The target was a putative DNA-binding protein of the MmcQ/YjbR family.

Target sequence: MDYESAKASILAKPEAVELQPAGPGVASFKVCHKLFATLAEGEDGVPYINLKCEPNRAQELRDTYPAIQPGHRMNKVHWNSVILDGSVPEDLILELIDHSYERVVENLPPADQQRLLGR

Starting minibinder: NNVSEEELAEMLAKAMEIIGPNKVFDKLAKVALTFPGLDAIEALGKIDDLMDAVENGSSPEEIRDLVKDVKKMPDLFEGVTKVLKDIIKNQ

Predicted complex (target, then binder):
């Protein structure tokens, strides 16, 4: 998955908004007032996504995939960095985007949850 | 800037009452996005964590620690304080 495909997948989430103006080399994404994804370039020029994840699952992913690491410059209990080097399956990256989105929406008021998750 | 941890948390809660958490987040995120590169990610993360804690009624100790994290980035702390004061002043 490349940078533009990752960005498109993030923006496909209901009411996902890219924050403006963009930071240099950083795209950030929210739903309502909750940050659920950032897309940045690492020091080697390889893009990575920061995503929220349930803490136990986040650790299991880090143990399984070298390209999944504690959230870079973010809360390392709740955020993972997923390096887009081709080693993490694309369908897993898509599922982790969904997971991050769902985790932040779960903390919104019930009316917002119903609207955003179809409940 | 001598705004205490408790004062910043109170200002943030008040600002969210006045204009709502969406508009507060948008204004604070603009402060974070003035930072170069990966520092913007760190600043956004600190704002997101702090807003979540205040909105969800986390313990005073937890909120204090999050404000201390914001204070470790002095330009962020100054920008956040200025935005919150402006919101409260303009109510």

All structures and binding changes described here were computed, not measured.

The first mutant combined L33F in the binder's helix 2 with L38M and D48N in helix 3. L33 had touched target L19, L38 target R73, and D48 target L35 and K52. The complex was predicted to bind far less tightly than the starting baseline. F33 added target G23, but M38 lost steady contact, and neutral N48 kept L35 while losing the K52 salt bridge. Either loss could have mattered.

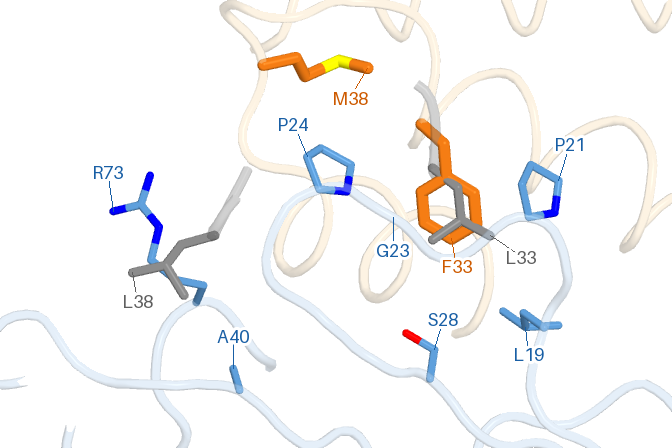
L33F and L38M near target L19, G23 and R73, with old side chains gray, new ones orange and target residues blue. Dashes in these pictures mark polar contacts in a single prediction; the description keeps to bonds found in a majority of the models.

Next came L33R, the loop swap F35Q, and L44F in helix 3. Both leucines had rested against target L19, while F35 had no steady partner. Predicted affinity diminished versus the baseline. R33 traded L19 for target Q20 and A22, Q35 grazed A22, and F44 added target S28 and L35. The added contacts did not explain the decline.

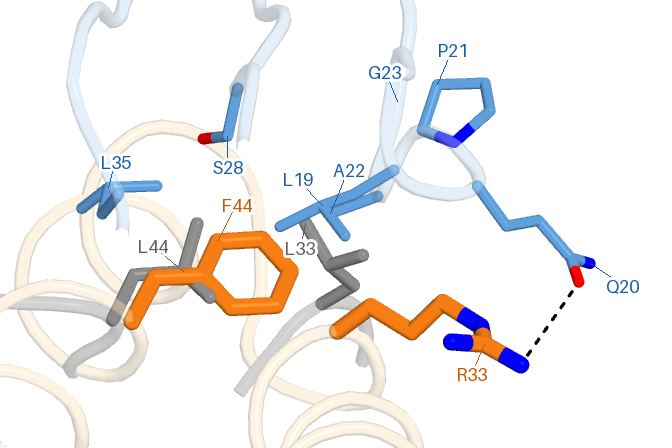
L44F and L33R with target L19, Q20, A22, S28 and L35.

D26W in helix 2, with E42Q and E55S in helix 3, replaced acids that had paired with target K30, R73 and K34, respectively. Predicted affinity went down sharply. W26 lay against target L19 and K30, Q42 hydrogen-bonded to R73, and S55 lost touch with the target. Removing so much negative charge opposite a positive surface was the likely cost.

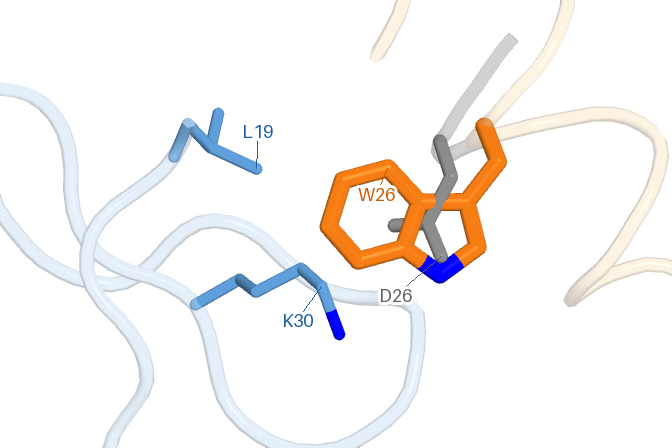
D26W beside target L19 and K30.

I41D changed a helix 3 residue that had nestled against target V26 and M74. The modelled complex bound far less tightly than the baseline. The binder could no longer be placed reliably, plausibly because a charged group is costly to bury against a hydrophobic patch.

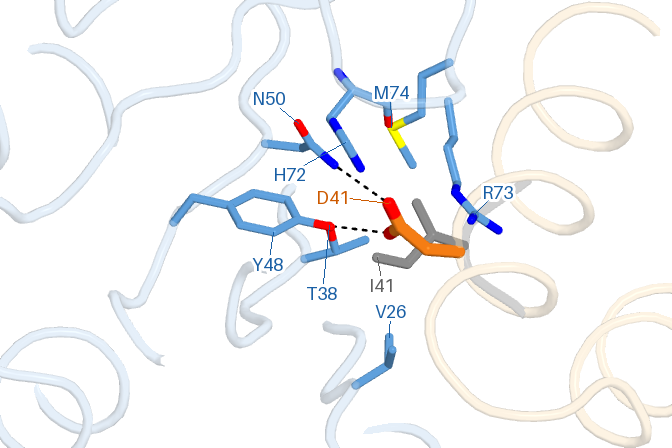
I41D among target V26, T38, Y48 and M74.

F25Q, D26N and E42K came together. In helix 2, F25 had touched target L19, K30 and H33, while the acids had paired with target K30 and R73. Computed affinity was greatly diminished. Q25 and N26 made hydrogen bonds, but the aromatic packing and those salt bridges were gone. K42 also put a positive charge beside R73, probably adding repulsion.

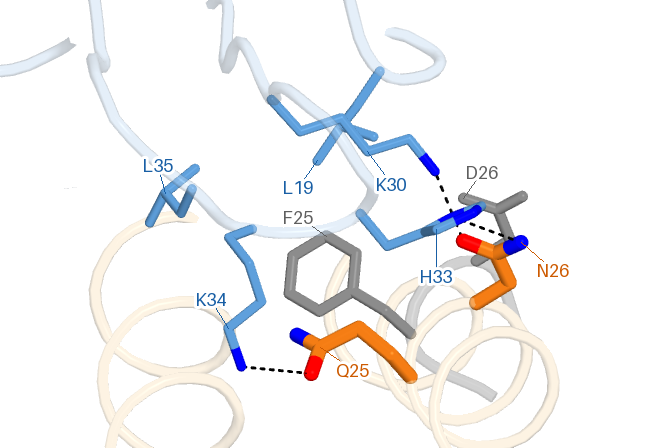
F25Q and D26N with target L19, K30, H33 and K34.

Another mutant joined L33Q and E42D to the loop swap G37S. L33 had touched target L19, E42 had paired with target R73, and G37 had skimmed target V26. Predicted affinity stayed about the same, and the baseline stood. Q33 hydrogen-bonded to the backbone of target Q20, perhaps offsetting lost packing. S37 made only glancing contact, and the shorter D42 kept the salt bridge.

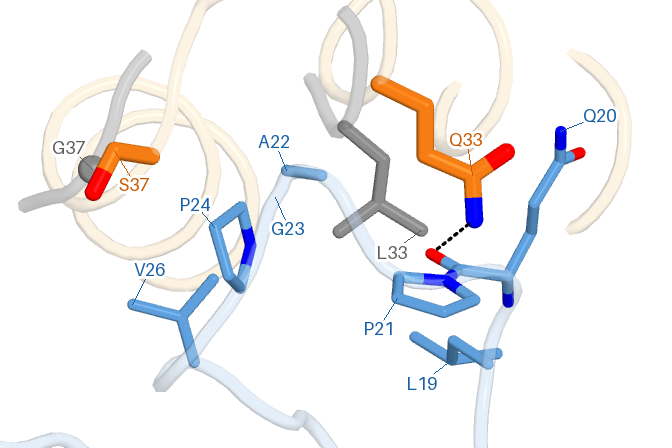
L33Q and G37S near target L19, Q20, A22 and V26.

E42M, L44F and E55D all fell in helix 3, where E42 had met target R73, L44 target L19, and E55 target H33 and K34. Binding was predicted to be much looser than the baseline's. M42 touched R73 without a salt bridge, F44 added target S28, and D55 kept K34 but lost H33. Lost polar contacts or the bulkier ring may have been responsible.

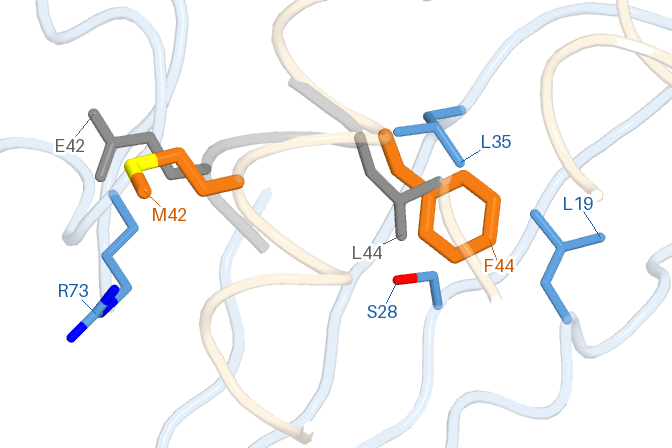
L44F and E42M with target L19, S28 and R73.

L33I, E42P and D49L altered residues that had contacted target L19, R73 and, faintly, N75. Predicted affinity fell far below the baseline. I33 added target P21 and L49 lay against target N75 and H78, but P42 could not salt-bridge, and binder D52 lost its pairing with target K52. Proline may also have distorted helix 3.

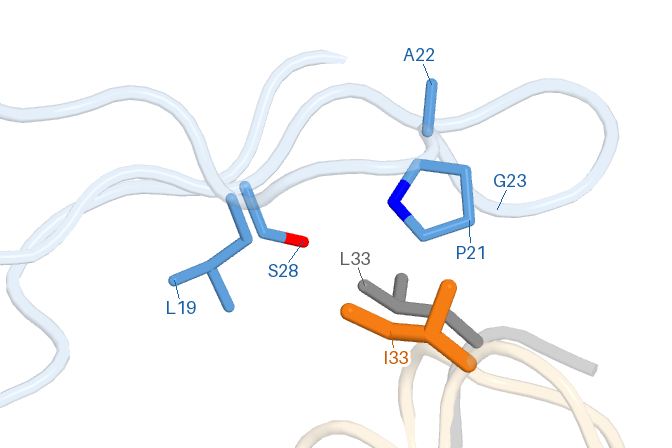
L33I beside target L19 and P21.

D26N was then tested alone, at the acid that had paired with target K30. Predicted affinity went down. Asparagine is nearly the same size as aspartate but neutral, and it only brushed K30, suggesting that the charge had held this contact together.

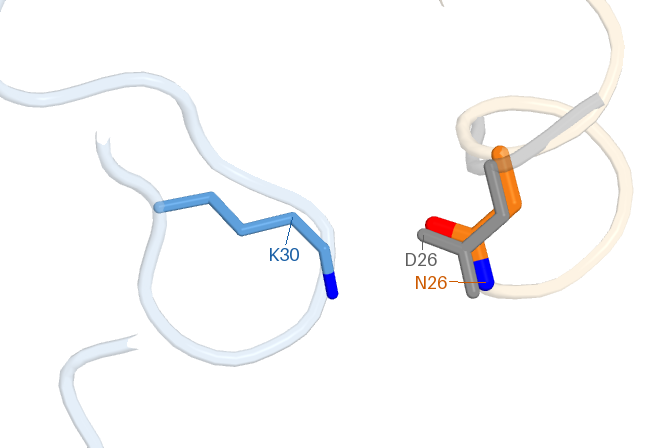
D26N opposite target K30.

The next mutant carried N22M, D26W and G45W. N22 in helix 2 had hydrogen-bonded to target H33, D26 had paired with target K30, and G45 in helix 3 had grazed target L35 and M74. The complex was predicted to bind far less tightly, and no dependable binding arrangement emerged. Tryptophan may not have fitted in glycine's space, compounding the loss of D26.

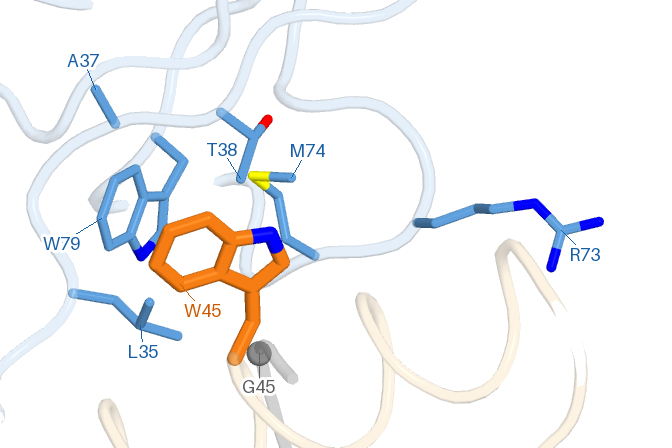
G45W among target L35, M74 and W79.

N22I, L38W and I41S replaced side chains that had met target H33, R73 and the V26/M74 patch, respectively. Computed affinity was heavily diminished, and the binder's position became uncertain. Losing the hydrophobic I41 was a plausible cause, given I41D, though the other swaps could have contributed.

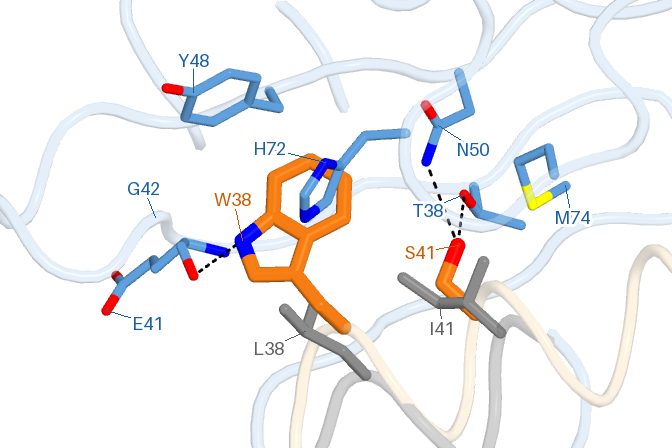
L38W and I41S near target T38, Y48 and M74.

V83T sat in helix 5, where valine had made no lasting contact with the target. Predicted affinity went up, and this mutant became the baseline. T83 had no steady target partner either, but binder L33 gained contact with target P21. A subtle shift in the binder's fold was possible, though the contacts did not reveal a mechanism.

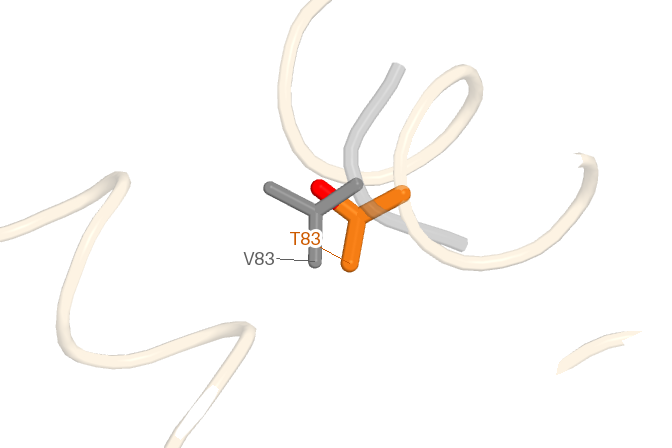
V83T, with no target residue close enough to be drawn.

With V83T carried forward, N22L replaced the asparagine that had hydrogen-bonded to target H33. The modelled complex bound about as tightly as the baseline, and the swap was not kept. L22 settled against target C32 and H33, so nonpolar contact may have compensated for the hydrogen bond. Elsewhere, binder F25 lost target L19 and binder L33 lost target P21.

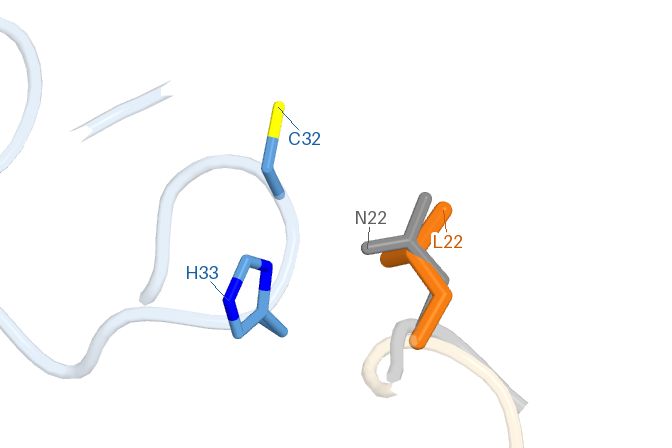
N22L beside target C32 and H33.

N22A, D49S and K82E followed. N22 had bonded to target H33, D49 had skimmed target N75 and W79, and K82 in helix 5 had no steady partner. Predicted affinity was roughly retained, leaving the baseline in place. A22 only brushed H33, while S49 and E82 made no lasting target contact, suggesting that these positions contributed little.

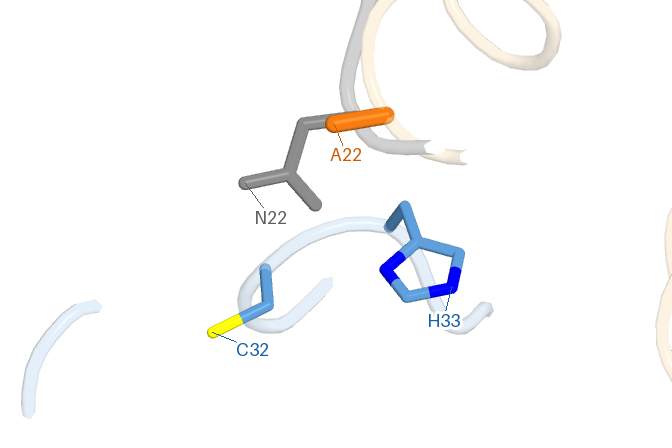
N22A with target C32 and H33.

K30A in the binder's helix 2 arrived with L38V and, in helix 4, L66A. Only L38 had steadily engaged the target, through packing and a backbone hydrogen bond with R73. Predicted affinity went up, and all three swaps joined the baseline. V38 lightly touched target V26, A40, Y48 and R73, while neither alanine made steady contact. The contacts did not explain the gain, and no single swap could be credited.

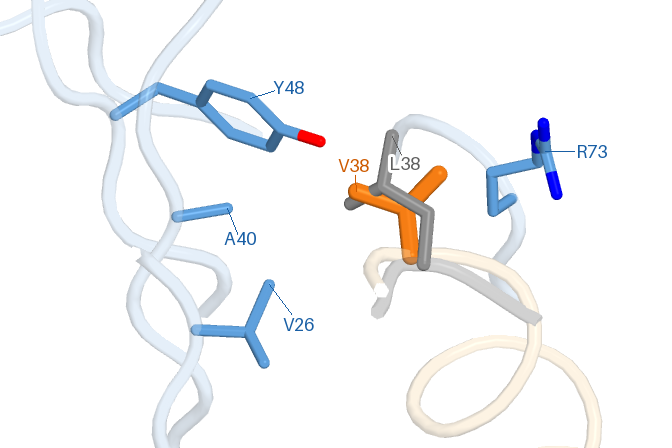
L38V among target V26, A40, Y48 and R73.

E42Q, now on its own, neutralized an acid that had salt-bridged to target R73. The complex was predicted to bind about as tightly as the baseline, which kept E42. Q42 still lay against R73 and hydrogen-bonded to it. This charge seemed dispensable, perhaps because binder D39 also paired with that arginine.

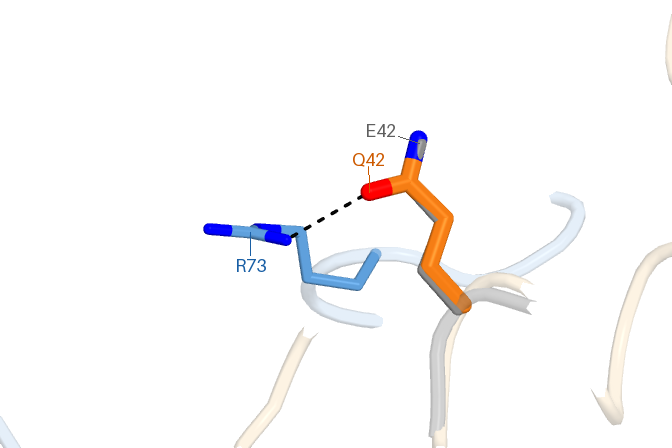
E42Q beside target R73.

D26E, D39E and L44F enlarged residues that had contacted target K30, R73 and L19, respectively. Computed affinity diminished steeply. Although F44 added target S28 and L35, E26 lost steady contact and E39 only grazed R73. The acids had kept their charge, so their salt bridges apparently depended on side-chain length too.

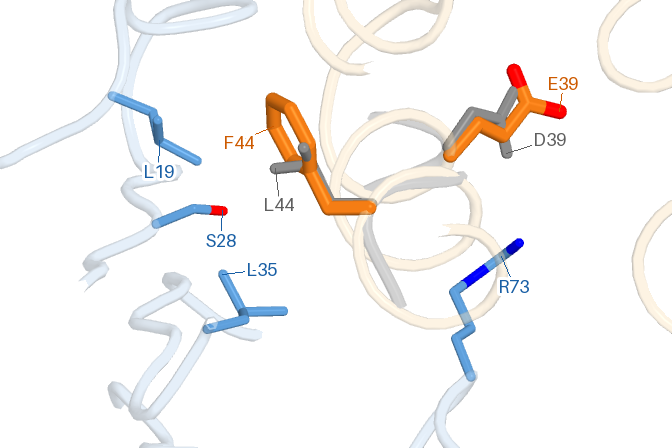
L44F and D39E with target L19, S28, L35 and R73.

E42A, D49I and D52L made helix 3 less acidic. E42 had paired with target R73, D49 had brushed target N75, and D52 had bridged target K34 and K52. Predicted affinity went far down. The new side chains touched R73, N75 and K34 without salt bridges, and binder N22 lost its hydrogen bonds to target H33. Losing D52's charge was a likely contributor, since neutral residues had been tolerated at 42 and 49.

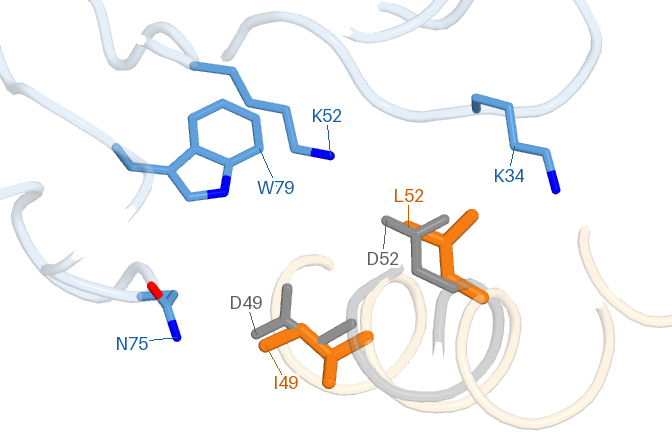
D52L and D49I near target K34, K52, N75 and W79.

E42F, G45S and E55R also lay along helix 3. E42 had paired with target R73, G45 had skimmed target L35 and M74, and E55 had engaged target H33 and K34. The modelled complex bound less tightly than the baseline. F42 rested on R73 and S45 on M74, but R55 brought a positive charge close to K34. That probable repulsion, along with rearranged contacts at H33, may have weakened the interface.

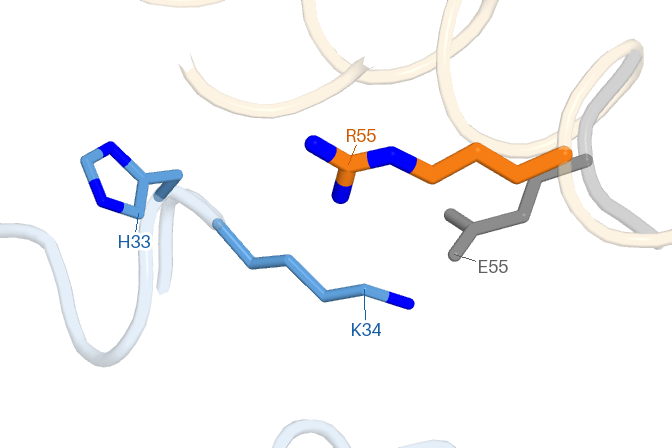
E55R beside target H33 and K34.

The best design overall carried K30A, L38V, L66A and V83T. It was predicted to bind far more tightly than the starting design, with a confidently modelled interface.

Final minibinder: NNVSEEELAEMLAKAMEIIGPNKVFDKLAAVALTFPGVDAIEALGKIDDLMDAVENGSSPEEIRDAVKDVKKMPDLFEGVTKTLKDIIKNQ

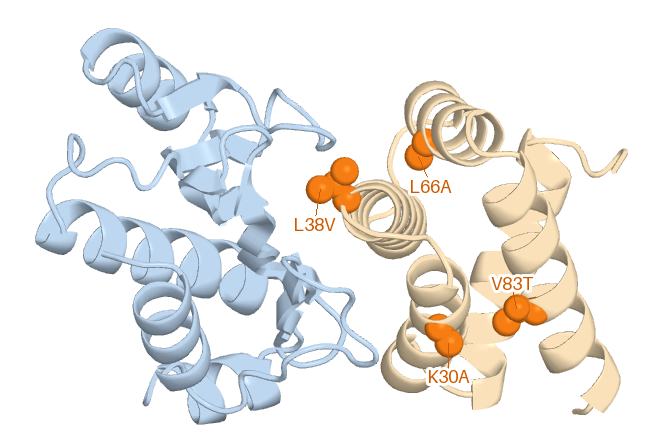
The final complex, with the target pale blue, the binder pale orange and side chains that differ from the start as orange spheres.

The predictions favored a binder whose helices 2 and 3 combined hydrophobic contacts with well-placed acids. The clearest hydrophobic case was I41, against target V26, T38 and M74. Binder F25, L33 and L44 covered target L19, although glutamine at 33 was tolerated in one combination. Among the acids, D26 paired with target K30, D39 with target R73, and D48, D52 and E55 with the target's K34/K52 pair. Of these, only D26 was tested alone, and short aspartates appeared to suit both 26 and 39.

Binder position 22 accepted leucine or alanine, and 42 accepted glutamine or aspartate. The predicted gains came from the edge of the interface or beyond it, with the central contacts preserved. The predictions argued against a charge at 41, neutralizing D26, or stripping away several acids at once. Less certainly, because those swaps came in groups, they also disfavored bulky aromatics at 44 or 45 and positive side chains facing target K34 or R73.